Designing a nanobody against an HPt domain-containing protein

The target was an HPt (histidine phosphotransfer) domain-containing protein from Nitrosopumilus sp., possibly a single domain of a longer chain. Its site was a largely helical surface with a hydrophobic patch between acidic and basic residues. The binder was a 119-residue nanobody (VHH). All structures and binding outcomes here came from computation, not measurement.

Target sequence: MSDEFIKIATEEINEEISELDKLLSTCQNDANIFSSADKFQQHTHKIKGLSPMMGKEELDSFSAILDSLLKKMIGGMTINGIFNDMRDSVSLMKQSMSEPDCDLAEIKSRISKSLNNLK

Starting nanobody sequence: QVKLEESGGGLVQAGRSLRLSCAASEHFSSFAIMGWFRQAPGKERESVAVISISNGRASYADSVKGRFTISRDNAKKTLYLQMNSLKPEDTAVYYCAALDETEDFTLSWGQGTQVTVSS

Computed backbone of the complex, before any changes:
């Protein structure tokens, strides 16, 4: 993908992560995440959609898993520990945008396990 | 399916100006990013100008900065490329592209319009 397209997409992803950070700052517990799941999902939807345009495979796969989990929560599912997982997720997404070797494997595993247990 | 149709190409003398138009089948609120790309014979397709639909921020290739301007008319569902001070190096097929954000972030392309700049 071209440098100009990547620049615009990168700026948009960073804005979406900043919005996630702001939304998270209004939350204190799992229940607050559940009640705002639709708002969180609006931002993960955009991050998931734009990530392939930048060639960020790890962010793409992670944001897709997180987006899927948020969709389940919108559907009424509850997940113990989601506040801490969301806080860690947003922090690591932010880090991944500035650090090319940021390791997302551990948080992806936690979110994937939560998603798989909702069968 | 998004359809994009370019027009305004043609043969023009170096130093002159040309304006390209791209008519979209969807309202621009359906797109995240739009842009103009070009492909000269024997070369890879390259971006020329890219614009974020949400905030209007644009990025330009170094080779066209100060000469080309991307703009849009939301009411007419039309994207423009104003090309001033044209050079023979600008000779290419010009393509409009749009990234649809409403579903799966699909990148759509027009059929292209030929711009030929003579010495």
């Amino acid at each position: 993908m071209s440098d100009e397209f990547i620049k615009i997409a990168t700026e948009e992803i960073n804005e979406e992560i900043s919005e996630l950070d702001k939304l998270l700052s209004t939350c204190q517990n799992d229940a607050n995440i559940f009640s705002s799941a639709d708002k969180f999902q609006q931002h993960t939807h955009k991050i998931k959609g734009l990530s392939p345009m930048m060639g960020k495979e790890e962010l793409d796969s992670f944001s897709a898993i997180l987006d899927s989990l948020l969709k389940k929560m919108i559907g009424g599912m509850t997940i113990n520990g989601i506040f801490n997982d969301m806080r860690d997720s947003v922090s690591l997404m932010k880090q991944s945008m500035s650090e090319p070797d940021c390791d997302l494997a551990e948080i992806k595993s936690r979110i994937s396990k939560s998603l798989n247990n909702l069968k | 399916q998004v359809k994009l149709e370019e027009s305004g190409g043609g043969l023009v003398q170096a130093g002159r100006s040309l304006r390209l138009s791209c008519a979209a089948s969807e309202h621009f609120s359906s797109f995240a990013i739009m842009g103009w790309f070009r492909q000269a014979p024997g070369k890879e397709r390259e971006s020329v100008a890219v614009i974020s639909i949400s905030n209007g921020r644009a990025s330009y290739a170094d080779s066209v900065k100060g000469r080309f301007t991307i703009s849009r008319d939301n009411a007419k569902k039309t994207l423009y490329l104003q090309m001033n001070s044209l050079k023979p190096e600008d000779t290419a097929v010009y393509y409009c592209a749009a990234l649809d954000e409403t579903e799966d972030f699909t990148l759509s392309w027009g059929q292209g319009t030929q711009v030929t700049v003579s010495s």

Numbering ran sequentially along each chain, not by an antibody scheme. Initially, binder Ile33 (CDR1), Val50 (CDR2), Leu99 and Leu107 (CDR3) gathered around target Phe5. CDR2 also faced target Glu11, Glu12 and Glu15, while CDR3 reached target His45 through Met53. Each candidate carried substitutions in the binder and was compared with the parent sequence, the best design up to that point.

1. The annotation for S59D/L107T was strongly affinity-reducing, as predicted, and the parent sequence stayed. Binder Ser59 had rested against target Glu4 and Ile8, and Leu107 against target Phe5. The candidate could not be placed reliably, so its contacts were unknown. A carboxylate near target Glu4, or less hydrophobic cover for Phe5, might have been responsible.

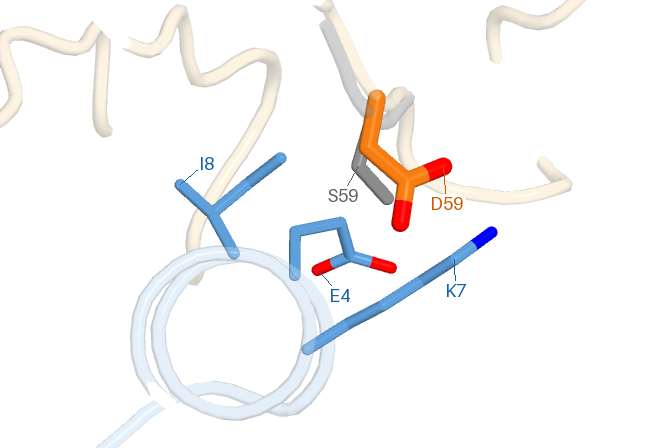
S59D overlaid on the parent's pose near target Glu4, Lys7 and Ile8, with the old side chain gray, the new one orange and target residues blue. Only one of the repeated predictions is pictured each time, with dashes for its possible hydrogen bonds; the text goes by what most predictions agree on, which may be fewer bonds.

2. The predicted affinity conferred by S54G/L99F trailed that of the parent sequence. Gly54 gave up serine's faint contact with target Glu12. Phe99 kept leucine's contact with target Met53 but traded Phe5 for Leu50, which binder Phe105 stopped touching. The bulkier ring may have displaced its neighbor.

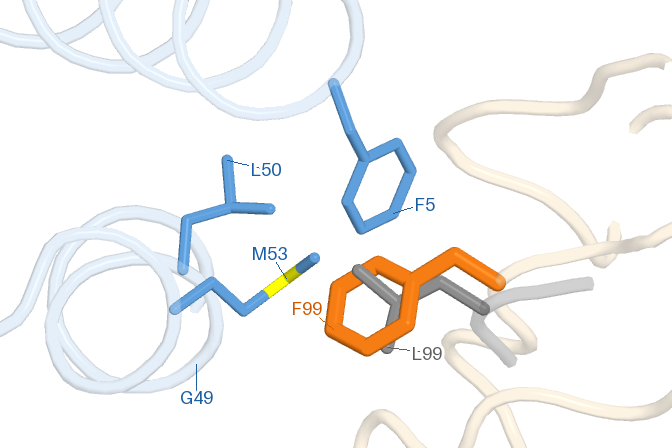
L99F with target Phe5, Gly49, Leu50 and Met53.

3. The outcome of N55R/A58I was a predicted gain in binding, and this candidate became the parent sequence. In CDR2, Asn55 had only grazed target Glu15, whereas Arg55 formed salt bridges with target Glu12, Glu15 and Glu16. Binder Ser54 gained a hydrogen bond to target Glu12, and Ile58, like alanine, merely brushed target Ile8. A long cation plausibly suited this acidic helix, although it was not tested alone.

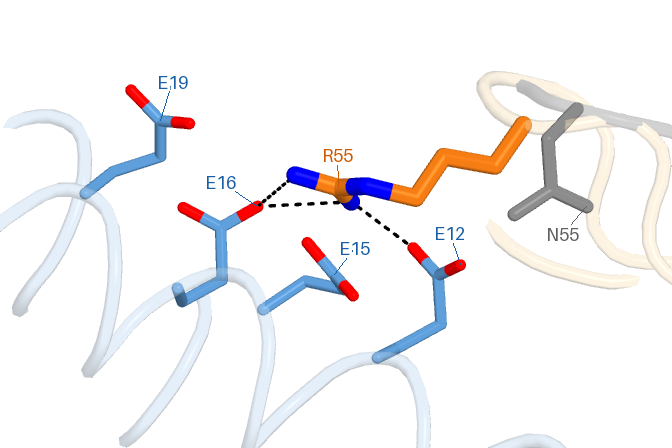
N55R with target Glu12, Glu15, Glu16 and Glu19.

4. For F105H/L107G, predicted binding worsened sharply. In CDR3, Phe105 had lain against target His45, Lys46, Gly49 and Leu50, and Leu107 against target Met1 and Phe5. No dependable complex emerged. A more polar ring and a deleted side chain probably removed too much hydrophobic surface.

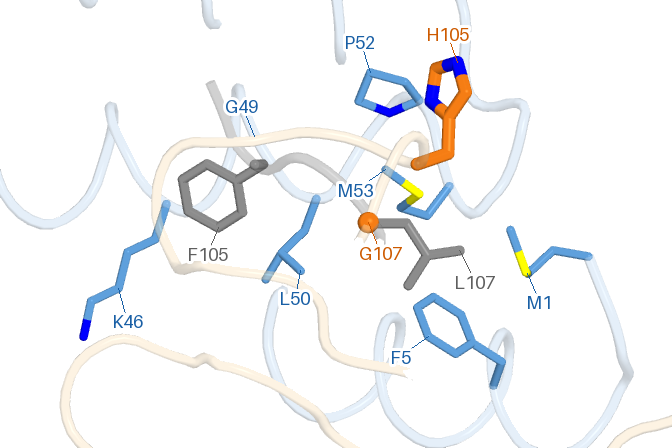
F105H/L107G overlaid on the parent's pose near target Met1, Phe5, Lys46, Gly49 and Leu50.

5. R55N/T102G was annotated as affinity-neutral in the prediction and was not adopted. Asn55 replaced arginine's salt bridges with a hydrogen bond to target Glu15. Where Thr102 had skimmed target His45, Gly102 took over the backbone hydrogen bond to it from binder Glu101, and binder Glu103 paired with target Lys71. A gain in CDR3 may have offset a loss in CDR2, or neither mattered much.

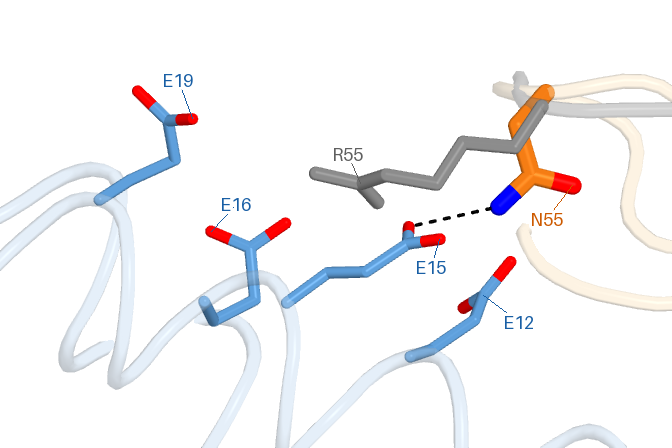
R55N with target Glu12, Glu15, Glu16 and Glu19.

6. With I51W/S52V, the modelled affinity fell far below that of the parent sequence. In CDR2, Ile51 had scarcely reached target Ile8, but Ser52 had hydrogen-bonded to target Glu12. The candidate's placement was too uncertain to read. Valine lacks the hydroxyl for that bond, and tryptophan may have distorted the loop.

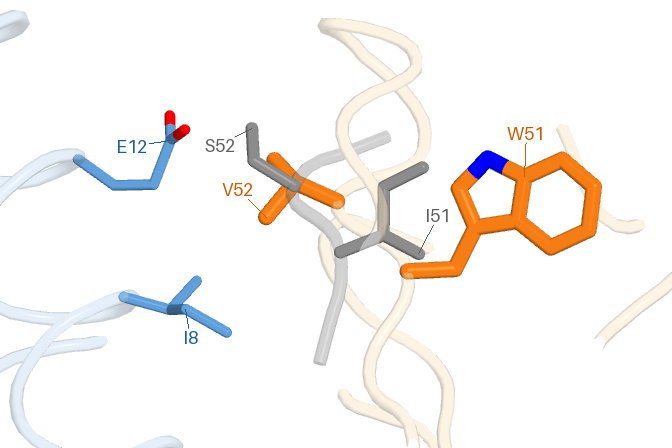
I51W/S52V with target Ile8 and Glu12.

7. I33F/R57M led to a predicted loss of binding. Phe33 kept isoleucine's contacts with target Phe5, Ile8 and Ala9 and added Glu12 and Leu50. Met57 touched target Ile8, Glu11 and Glu12, where arginine had leaned on Glu11. Binder Ser52 lost its packing against target Glu12, while Arg55 gained some. Broader contact was no advantage, perhaps because of crowding or the charge removed near the glutamates.

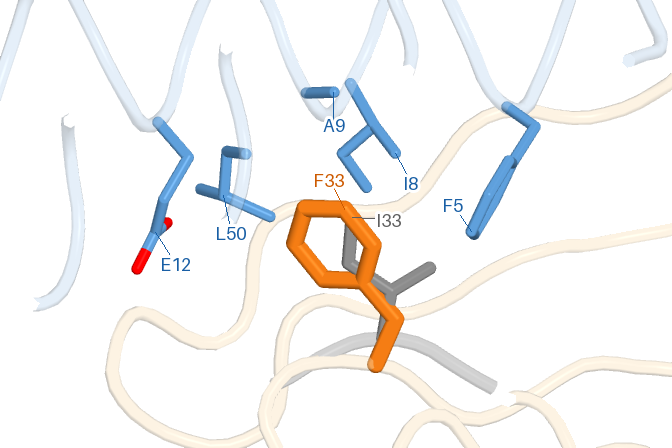
I33F with target Phe5, Ile8, Ala9, Glu12 and Leu50.

8. Under R55E/F105H, binding was expected to worsen greatly, and the model found no trustworthy arrangement. Glu55 put a negative charge where arginine had paired with target Glu12, Glu15 and Glu16, making repulsion likely. His105 again replaced the phenyl ring beside target Gly49 and Leu50, so either substitution could have done the damage.

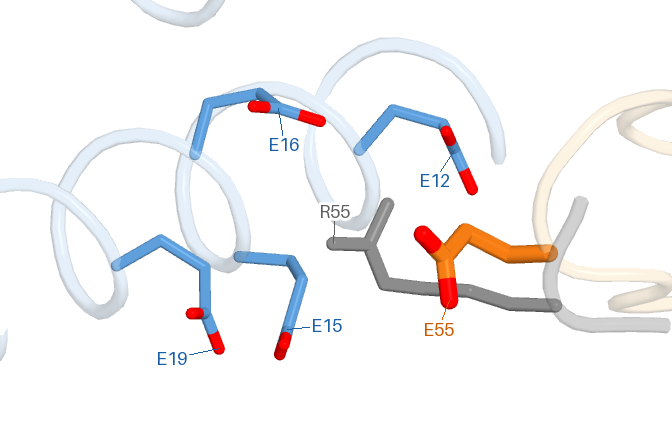
R55E with target Glu12, Glu15, Glu16 and Glu19.

9. The predicted annotation for D100K/T102G was affinity-enhancing, and both substitutions entered the parent sequence. Neither aspartate nor lysine at CDR3 position 100 contacted the target consistently. Gly102 again assumed the backbone hydrogen bond to target His45 from binder Glu101, and framework Ser47 gained one to the backbone of target Glu4. These small shifts did not clearly explain the gain; loop flexibility or a more positive overall charge may have contributed.

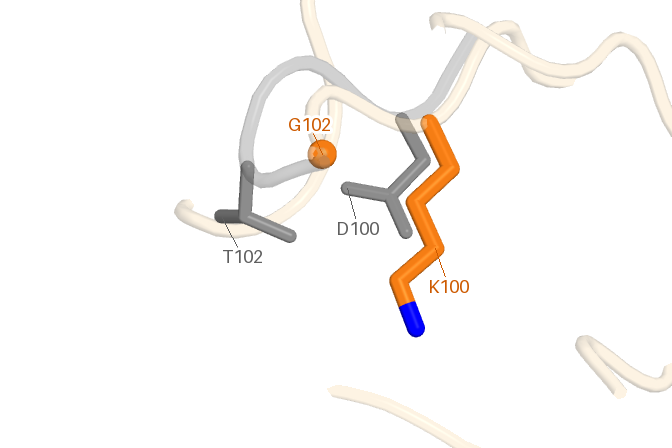
D100K/T102G, with no target residue near enough to be drawn.

10. The computed affinity conferred by S52H/F105E lagged far behind that of the parent sequence, with no credible binding geometry. His52 replaced the small hydroxyl donor to target Glu12 with a ring, and Glu105 introduced a charge where phenylalanine had covered target Gly49 and Leu50. Both crowding and the cost of burying a carboxylate were plausible causes.

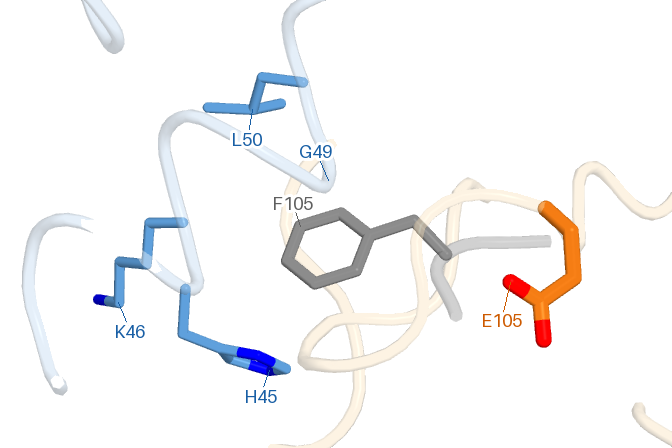
F105E overlaid on the parent's pose near target His45, Lys46, Gly49 and Leu50.

11. The outcome of F105E/L107I was a large predicted loss of binding. Glu105 abandoned all of phenylalanine's partners and touched only target Pro52. Ile107 stayed on target Phe5 but exchanged Met1 for Met53. The lost aromatic packing seemed the likelier cause, though the pair could not be separated.

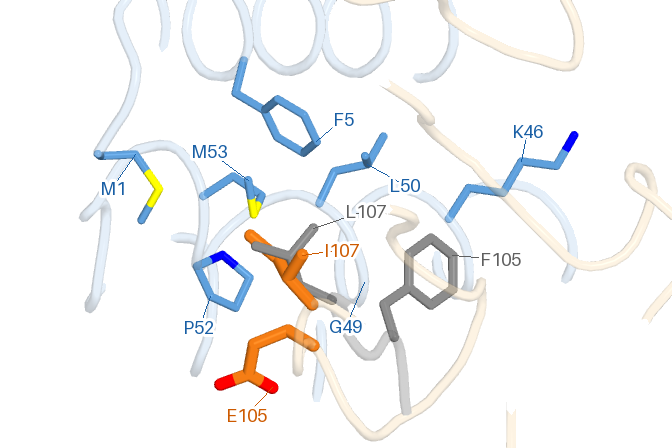
F105E/L107I with target Met1, Phe5, Gly49, Leu50, Pro52 and Met53.

12. For R57F/S59G, predicted binding held, and the parent sequence was retained. Phe57 gave up arginine's salt bridge to target Glu15 but spread across target Ile8, Glu11, Glu12 and Glu15. Gly59 loosened serine's contact with target Glu4 and Ile8, and binder Ser47 lost a hydrogen bond to target Glu4. The new packing may have balanced these losses.

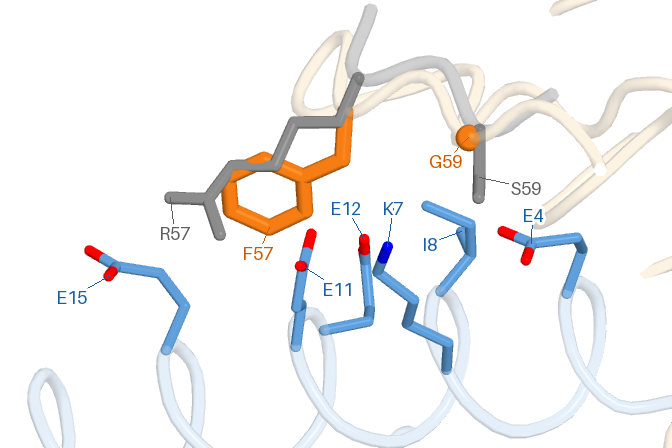
R57F/S59G with target Glu4, Ile8, Glu11, Glu12 and Glu15.

13. S59N/G102N was annotated as strongly affinity-reducing by the calculation. Asn59 still packed against target Glu4 and Ile8, and Asn102 preserved the backbone hydrogen bond to target His45. Only the bond from binder Ser54 to target Glu12 disappeared, so the contacts left the size of the drop unexplained.

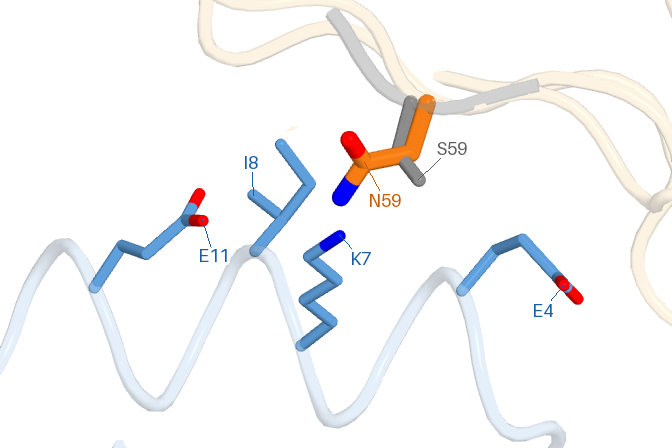
S59N with target Glu4, Lys7, Ile8 and Glu11.

14. The affinity predicted for R55Y/L99K was far short of that of the parent sequence. Tyr55 lay along target Glu12, Glu15 and Glu16 and hydrogen-bonded to Glu16, but could not reproduce arginine's salt bridges. Lys99 left leucine's partners, target Phe5 and Met53, to bond with the backbone of target Gly49. Binder Ser47, Ser54 and Gly102 lost hydrogen bonds, and extra packing by Glu101 and Phe105 evidently did not compensate. A charge probably fitted poorly in this hydrophobic patch.

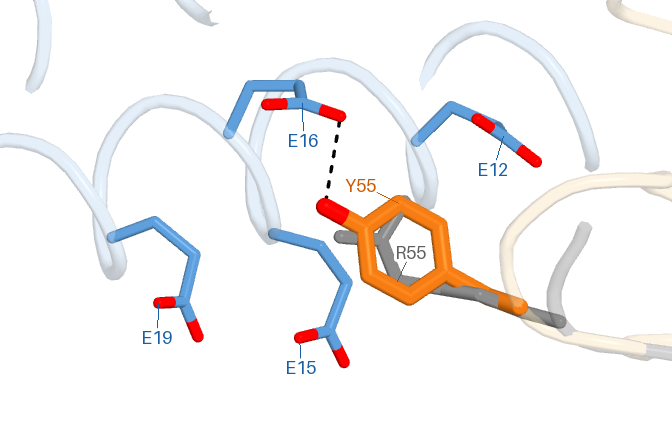
R55Y with target Glu12, Glu15, Glu16 and Glu19.

15. I51M/S52F resulted in a steep loss of modelled binding. Met51 lost isoleucine's marginal contact with target Ile8. Phe52 exchanged serine's hydrogen bond for packing on target Phe5, Ile8, Ala9 and Glu12. Binder Ile33 slid from target Ile8 and Ala9 to Leu50, and framework Phe37 from target Phe5 to Met1, suggesting that the ring had wedged into occupied space.

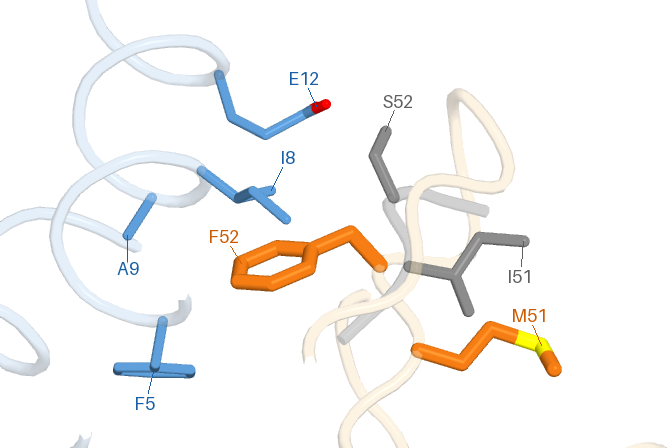
I51M/S52F with target Phe5, Ile8, Ala9 and Glu12.

16. With S54E/D104P, predicted binding improved, and the candidate became the parent sequence. Glu54 traded serine's hydrogen bond to target Glu12 for a salt bridge with target Lys46. Pro104 had no lasting contact, where aspartate had grazed target Lys48. Binder Glu103 now paired with that lysine and hydrogen-bonded to target His45 in place of Gly102. Proline may have stiffened CDR3 favorably, but the credit could not be divided.

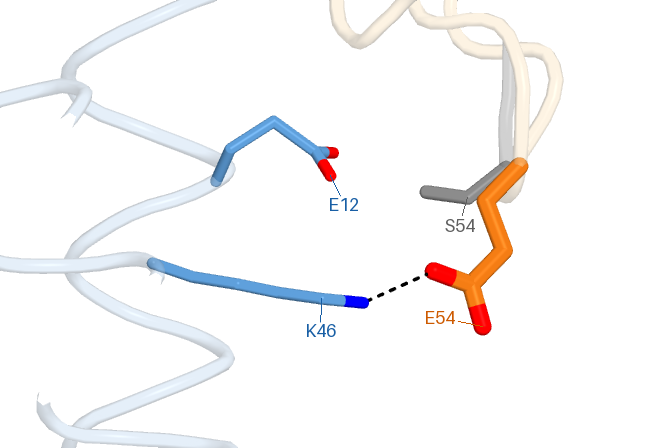
S54E with target Glu12 and Lys46.

17. The computed annotation for S59W/F105Y was affinity-reducing. Trp59 extended serine's contacts to target Lys7 and Glu11, hydrogen-bonding to the latter. Tyr105 remained on target Gly49 and Leu50 but left His45, and binder Glu103 lost its hydrogen bond to that histidine. The disturbance around target His45 may have outweighed the added surface.

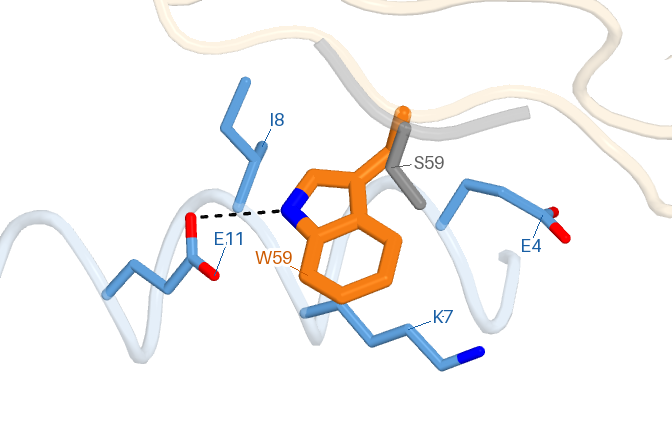
S59W with target Glu4, Lys7, Ile8 and Glu11.

18. The expected affinity conferred by R55K/F105L trailed that of the parent sequence by a wide margin, and no convincing pose was obtained. Lys55 kept the charge but not the broad guanidinium group that had bridged target Glu12 and Glu16. Leu105 was hydrophobic but lacked the flat ring that had covered target His45, Gly49 and Leu50. Shape may therefore have mattered at one or both positions.

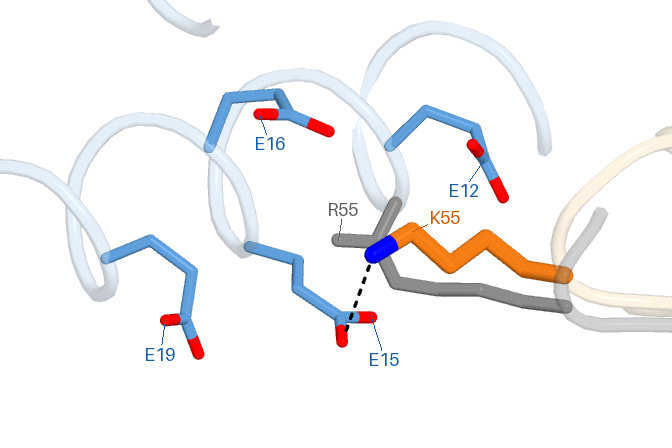
R55K with target Glu12, Glu15, Glu16 and Glu19.

19. The outcome of E103W/F105N was a severe predicted loss of binding. Trp103 merely packed against target Lys48, forfeiting glutamate's salt bridges to target Lys48 and Lys71 and its hydrogen bond to His45. Asn105 lost phenylalanine's packing and only brushed target Gly49, Pro52 and Met53. CDR3 had apparently lost both polar and hydrophobic anchoring, despite new packing of binder Glu101 on target Lys46.

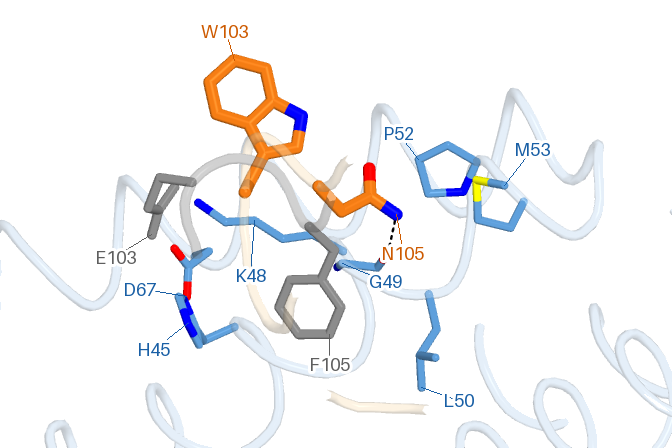
E103W/F105N with target His45, Lys48, Gly49, Leu50, Pro52 and Met53.

The best design was candidate 16, carrying S54E/N55R/A58I/D100K/T102G/D104P. It was predicted to bind far better than the starting nanobody, and its interface was modelled with confidence.

Final nanobody sequence: QVKLEESGGGLVQAGRSLRLSCAASEHFSSFAIMGWFRQAPGKERESVAVISIERGRISYADSVKGRFTISRDNAKKTLYLQMNSLKPEDTAVYYCAALKEGEPFTLSWGQGTQVTVSS

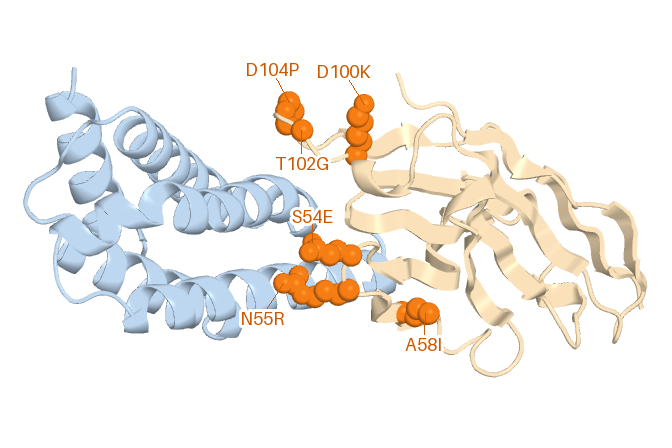
The final complex, with the target pale blue, the binder pale orange and side chains differing from the start as orange spheres.

The predictions favored a close-fitting hydrophobic center. Binder Ile33, Phe37, Val50, Leu99 and Leu107 surrounded target Phe5, and Phe105 covered target His45, Gly49 and Leu50. Every candidate that replaced Phe105 fared worse, least so with tyrosine, although each also carried another substitution. Small polar side chains completed the fit, with binder Ser52 bonding to target Glu12, Ser47 to target Ser2 and Glu4, and Ser59 resting on target Glu4 and Ile8.

Around that center, the predictions favored complementary charges. Binder Arg55 and Arg57 faced target Glu12, Glu15 and Glu16, though candidates with Asn55 or Phe57 held level. Binder Glu54 met target Lys46, and Glu103 met target Lys48 and Lys71 despite the nearby target Asp67. Gly102 and Pro104 accompanied gains, possibly by shaping CDR3. Since substitutions always came in pairs, individual effects remained inferences, but the predictions argued against extra bulk at binder positions 33, 52, 59 and 99, acids at 55 and 59, and polar or charged replacements at 99, 105 and 107.